Side-chain swaps in a minibinder against an IS200-like transposase

An exposed beta strand poses a two-part chemical problem. Its backbone offers hydrogen bonds to almost any strand that lines up beside it, but a partner must also suit the greasy, polar and charged side chains around it. The target here, a transposase IS200-like domain-containing protein from Gammaproteobacteria, presented such a site to a 68-residue minibinder. Every structure and effect described was computed by a predictive model, and none was measured.

Target sequence: MSVCDNFNKGRHSCYSLHLHIVFVTKYRKKVFGDLHLQSLEATFRELCLGFDAELKEFNGEPDHVHLLISTSPNTPSVAKLVNSLKATSSRRIRREFNDVEGAFGKNVLWSRSYFAGTCGGAPLTVIRQYIEQQDRPH

Starting binder: MLLIDALRRIDAIFEANGATRFRIFVFVDSETGAAEFFTQIFNKDISDKHKDEIYRMIQKVIDEYLNQ

A model of the two together, with the target as the first chain:
Amino acid sequence: MSVCDNFNKGRHSCYSLHLHIVFVTKYRKKVFGDLHLQSLEATFRELCLGFDAELKEFNGEPDHVHLLISTSPNTPSVAKLVNSLKATSSRRIRREFNDVEGAFGKNVLWSRSYFAGTCGGAPLTVIRQYIEQQDRPH
Amino acid sequence: MLLIDALRRIDAIFEANGATRFRIFVFVDSETGAAEFFTQIFNKDISDKHKDEIYRMIQKVIDEYLNQ
């Protein structure tokens, strides 16, 4: 049963939205290997379910991760979702991997900013263009 | 209005106007909530005049979100 089934036909605010979320490590430090990324993916997938959302795709590089998240009308807010994803993933990855804990200061993993978006068409092409725009100094 | 509501409204505007190839990106400061929007329509089957109309509709949503 979808959330839309709980509303009358006259209520047309029931939308599903696919969000692209990008988290970058603090100072762009290159810390993630395959095992780190597997742990991050598992954590993000679990957390999304608690927000009535689904992790559809996950891609990672040593200094950033890209999440494609299918949201529902019951997903409370991007800010709450992001705060949960950042806080829990940071805590778990630092606890699980000593090399991550040693690379960062107290309670630090992610940059304070994040990128959020939606797109139609080829998501990988959009992701690459987006990342390239942010990596350019000028 | 919440950021997710703004994104839903922008997505609906694209859908209503046949924009099937597009992007919306927002750079967000998690501490302040400050946001900067970037939108682009890639459809070759949508005229520049029609794209401008769509961008104006989207800008109204963005302005409403930023000025609340």

In the starting model, the binder's first strand paired with the target strand running from Y114 to G120, while its first helix lay against target L17 and V78. Each variant made one swap in the baseline, meaning the best design up to that point.

V28T changed a valine on the binder's strand that shared a backbone hydrogen bond with target Y114 and rested against it. The swap was predicted to leave a poorer binder. No reliable pose emerged, so the new contacts were unknown. Threonine is nearly valine's shape with a hydroxyl replacing a methyl, which suggests that this spot preferred a nonpolar surface. Valine stayed.

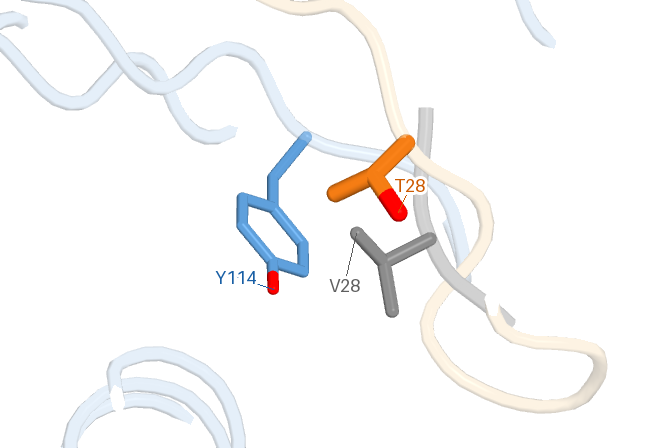
The V28T swap beside target Y114, with the old side chain in gray, the new one in orange and the target in blue. Dashes in these pictures mark polar contacts in a single prediction; the text goes by what most predictions agree on, which may be fewer bonds.

In the binder's first helix, L3Y replaced a leucine lying against target V78. With tyrosine, the binder was expected to hold the target far less tightly. This variant could not be placed with confidence either. A broad, rigid ring may have fitted badly where the smaller leucine sat, and the starting design remained the baseline.

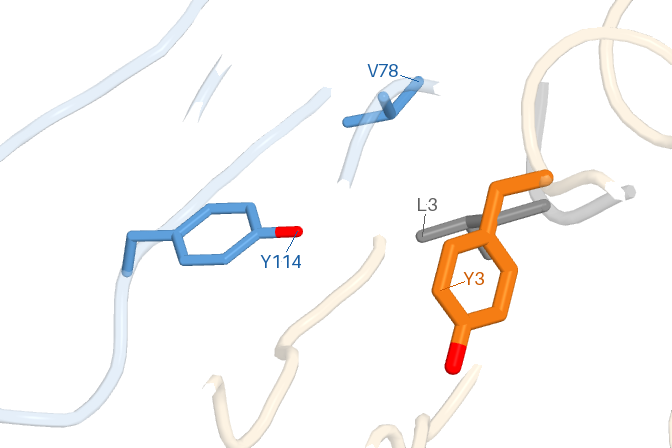
The L3Y swap with target V78 and Y114.

F27K exchanged a strand phenylalanine, in contact with target S113 and F115, for lysine. What followed was an improvement in predicted binding, and the variant became the baseline. Lysine touched the same two residues, as its long hydrocarbon stem allows. The pose shifted, bringing binder L7 and D11 to target T118 and binder V26 against target A116, while some other contacts lapsed. The benefit may have come from this reseating, or from a tip better suited to water.

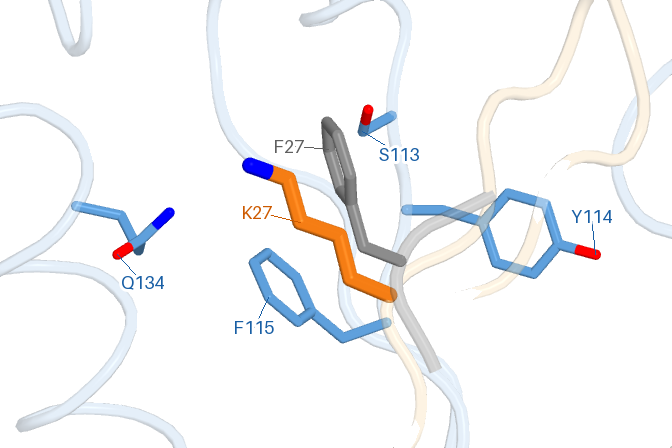
The F27K swap with target S113, Y114, F115 and Q134.

K27G removed the side chain that spanned target S113 and F115. By prediction, this variant bound worse. Glycine only grazed target Y114 and F115, and the binder moved again, its L7 and D11 leaving target T118. Lost packing and glycine's tendency to loosen a strand were both plausible causes, and lysine was kept.

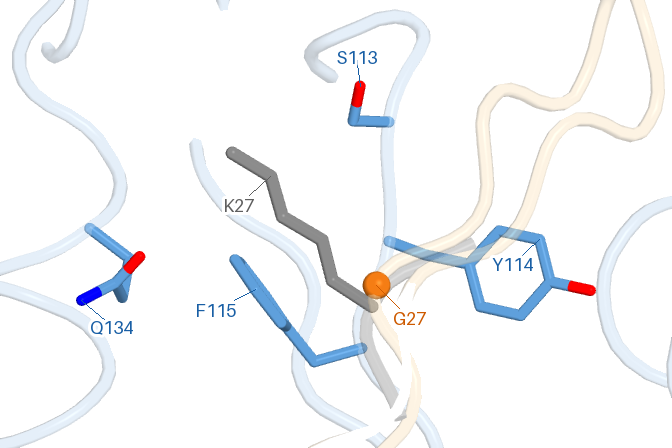
The K27G swap with target S113, Y114, F115 and Q134.

K27V put a short, branched residue in place of the same lysine over target S113 and F115. Relative to the baseline, it lowered the modelled affinity and was dropped. Valine reached F115 but not S113. Since valine sits comfortably in strands, strand preference was apparently not enough. Taken together, the residues compared here pointed to a long side chain with a polar end.

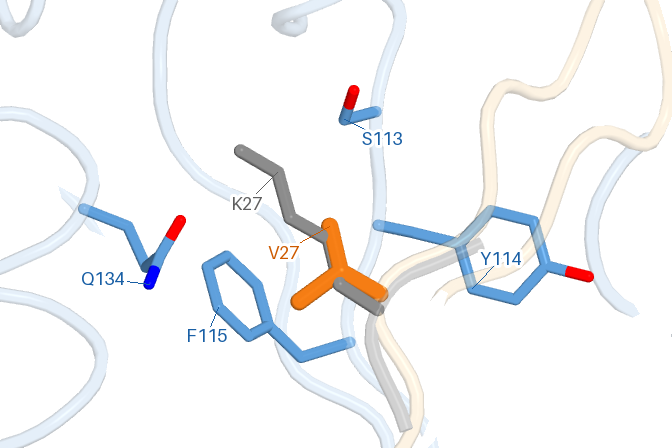
The K27V swap with target S113, Y114, F115 and Q134.

At the end of the binder's strand, D29Y replaced an aspartate that formed a salt bridge with target R112. The prediction was a poorer binder. Tyrosine settled against target S113 instead, and that contact probably could not repay the loss of paired opposite charges. Aspartate was retained.

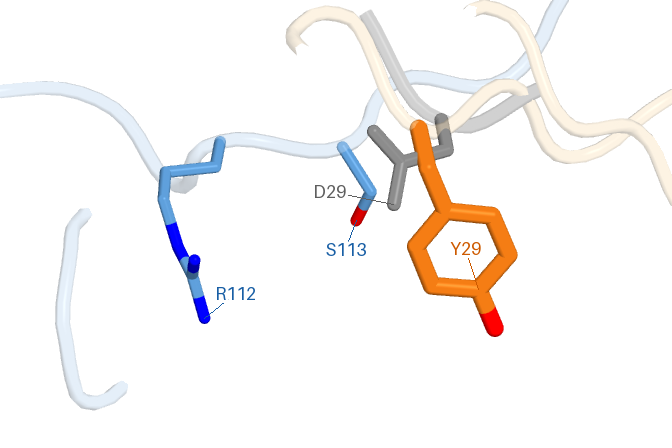
The D29Y swap with target R112 and S113.

R23M altered a strand arginine that leaned on target A122 and V126. With methionine, the binder appeared in the model to bind more tightly, so the swap joined F27K in the baseline. Methionine met target Y130, and binder R21 gained a hydrogen bond to the backbone of target G121. An uncharged, flexible chain likely suited this hydrophobic patch better. Binder L7 and D11 lost their contacts with target T118 here too, so that loss alone did not decide an outcome.

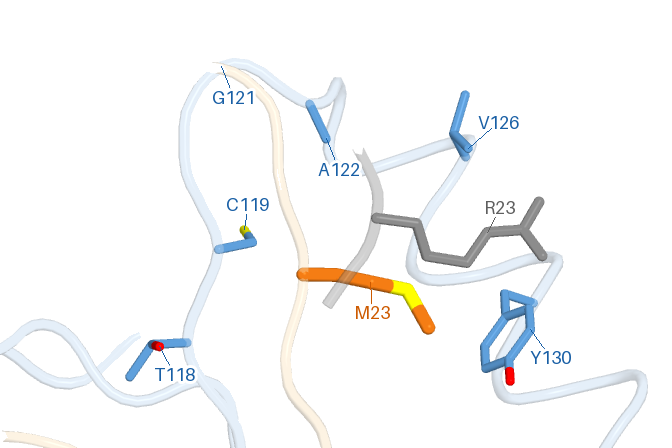
The R23M swap among target residues including G121, A122, V126 and Y130.

I4E placed a charge in the binder's first helix, where isoleucine had touched target T71 and V78. The result was a gain in computed binding, and the swap was carried forward. Glutamate lay against target S77 and V78 and hydrogen-bonded to the V78 backbone, although binder L3 lost its contact there. A carboxylate can accept a bond from a backbone amide, which isoleucine's side chain cannot, and this probably explained the gain.

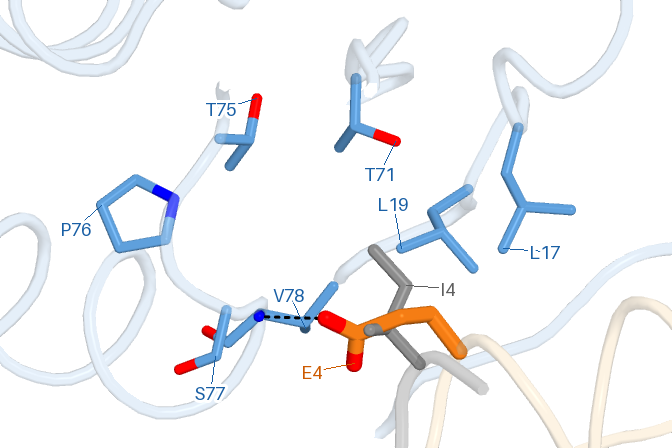
The I4E swap among target residues including T71, S77 and V78.

F22W enlarged a ring on the binder's strand, at a residue that rested on target C119 and G120 and paired with the G120 backbone. The variant was predicted to bind better and became the baseline. Tryptophan preserved those interactions and also reached target T118. Its larger ring system seemed to cover more of the target strand without disturbing the pairing.

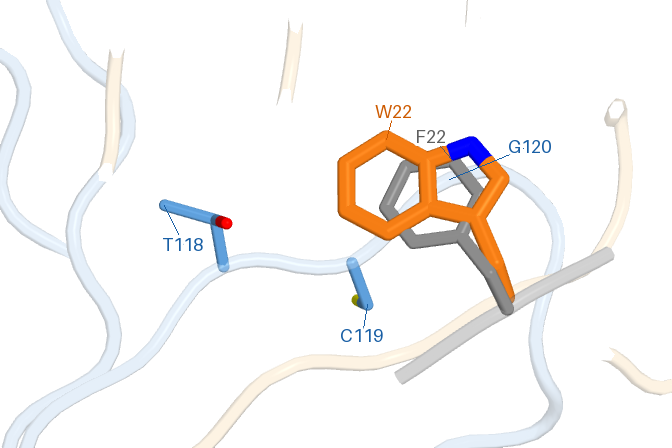
The F22W swap with target T118, C119 and G120.

D29R reversed the charge of the binder aspartate that was paired with target R112. It sharply lowered the predicted affinity and was set aside. Arginine found no lasting partner, and the pose shifted, costing packing at target T118 and A116. Repulsion between the two arginines would explain why reversing the charge did more harm than removing it with tyrosine.

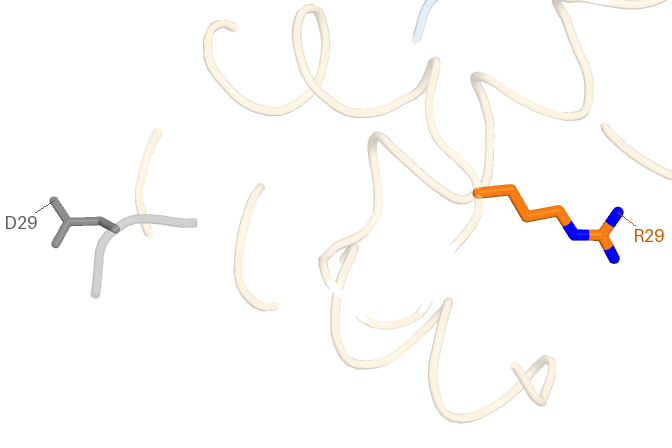
The D29R swap, with the old binder overlaid on the new pose.

In a binder loop, F42I replaced a phenylalanine that sat against target A122 and V126. This was computed to leave a weaker binder. Isoleucine only brushed A122, and binder V26 came away from target A116. Both side chains are hydrophobic, so the ring's reach was the likely difference. Phenylalanine stayed.

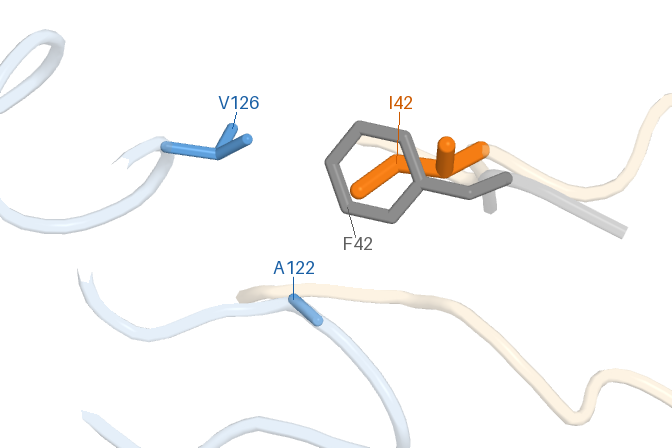
The F42I swap with target A122 and V126.

W22Y substituted another aromatic residue for the tryptophan covering target T118, C119 and G120. With tyrosine, the modelled binder held on less tightly. Like the earlier phenylalanine, it kept C119 and G120 but missed T118, and binder D11 also lost its hold on that threonine. This supported the inference that the larger ring mattered, and tryptophan was kept.

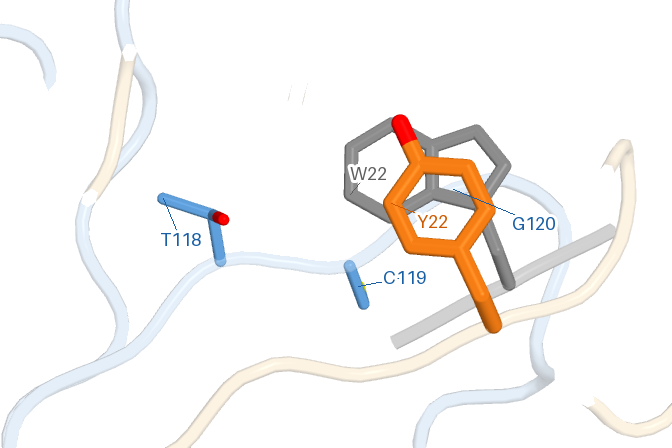
The W22Y swap with target T118, C119 and G120.

L7W introduced tryptophan into the binder's first helix, where leucine made only glancing contact with target L19. What came of it was a steep decline in predicted binding, so leucine remained. Tryptophan pressed against target L19, A116, G117 and T118, but binder R8 lost target L17 and binder D11 lost target T118. The ring may have wedged the helix away, gaining its own contacts at its neighbors' expense.

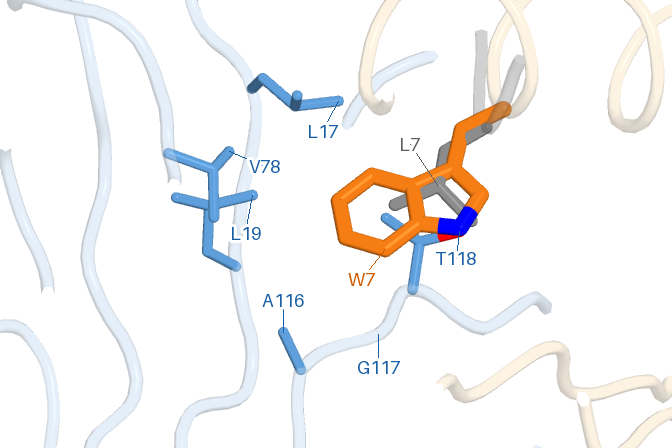
The L7W swap among target residues including L19, A116, G117 and T118.

F25L changed a strand phenylalanine nestled among target H20, A116, G117 and I127. The variant was expected to bind about equally well, and the baseline stood. Leucine kept I127 and traded the others for target Y130 and I131. One set of largely hydrophobic contacts apparently made up for the other.

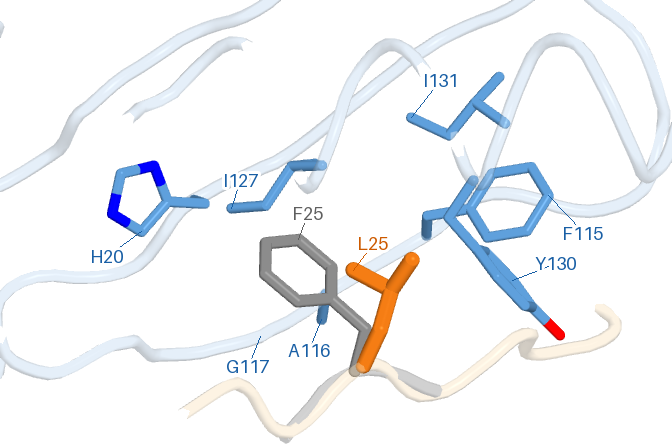
The F25L swap among target residues including H20, I127, Y130 and I131.

In the loop after the binder's strand, E31N neutralized a glutamate that formed a salt bridge with target R112. Computed affinity stayed near the baseline, and the swap was not adopted. Asparagine still touched R112 without the charge pairing. This bridge may have been dispensable because binder D29 already supplied a negative partner.

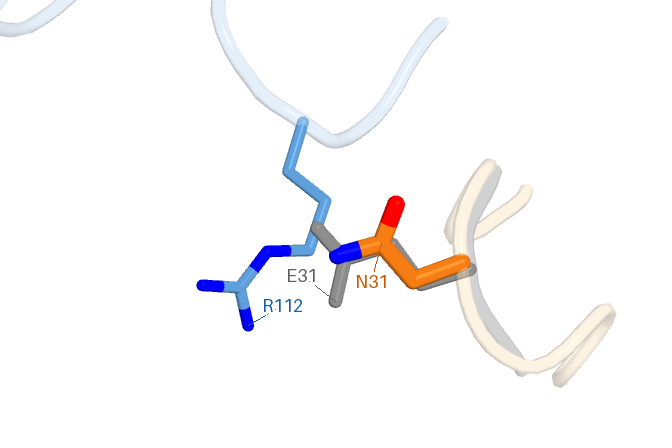
The E31N swap beside target R112.

S30D added a charge to the same loop, where serine hydrogen-bonded to target K86 and to the backbone of target R112. It was predicted to leave binding essentially unchanged, so serine stayed. Aspartate formed a salt bridge with K86 and kept the backbone pairing with R112, but lost serine's additional bond to that backbone. The exchange of polar interactions was probably about even.

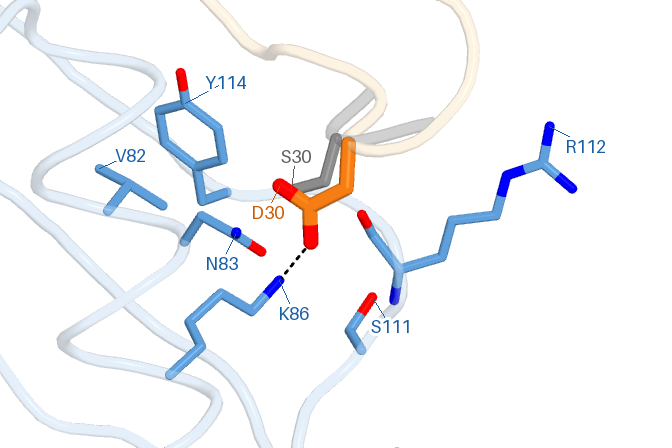
The S30D swap among target residues including K86, R112 and Y114.

The best design overall carried I4E, F22W, R23M and F27K. It was predicted to bind far better than the start, and its interface was modelled with confidence.

Final binder: MLLEDALRRIDAIFEANGATRWMIFVKVDSETGAAEFFTQIFNKDISDKHKDEIYRMIQKVIDEYLNQ

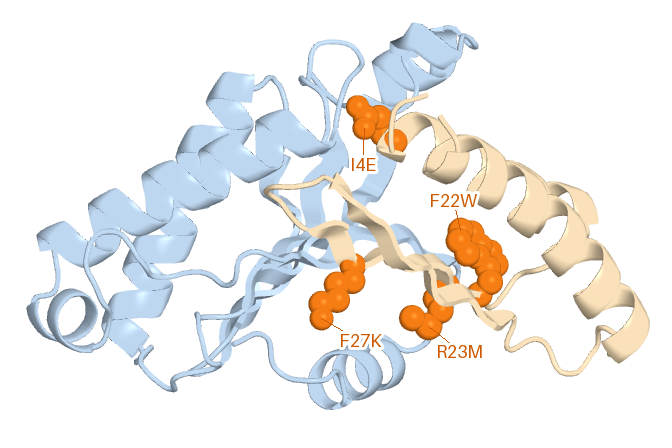
The whole final complex, with the target in pale blue, the binder in pale orange and the side chains that differ from the start as orange spheres.

For this target, the predictions favored a binder strand whose positions 22, 24, 26 and 28 paired with the backbone of target G120, T118, A116 and Y114. Along that binder strand they preferred a broad tryptophan at 22, an uncharged methionine at 23, a long, polar-tipped lysine at 27, a nonpolar valine at 28 and an acid at 29 facing target R112. Elsewhere in the binder, they favored a hydrogen-bond acceptor at 4 for the backbone of target V78, and an aromatic ring at 42 reaching target A122 and V126. Binder positions 25, 30 and 31 each tolerated the one alternative tried.

The changes to avoid most, by these predictions, were bulky aromatics at binder positions 3 and 7 and a positive charge at 29, followed by smaller side chains at 22, 27 or 42 and a hydroxyl at 28. A new contact was best judged together with whatever it displaced.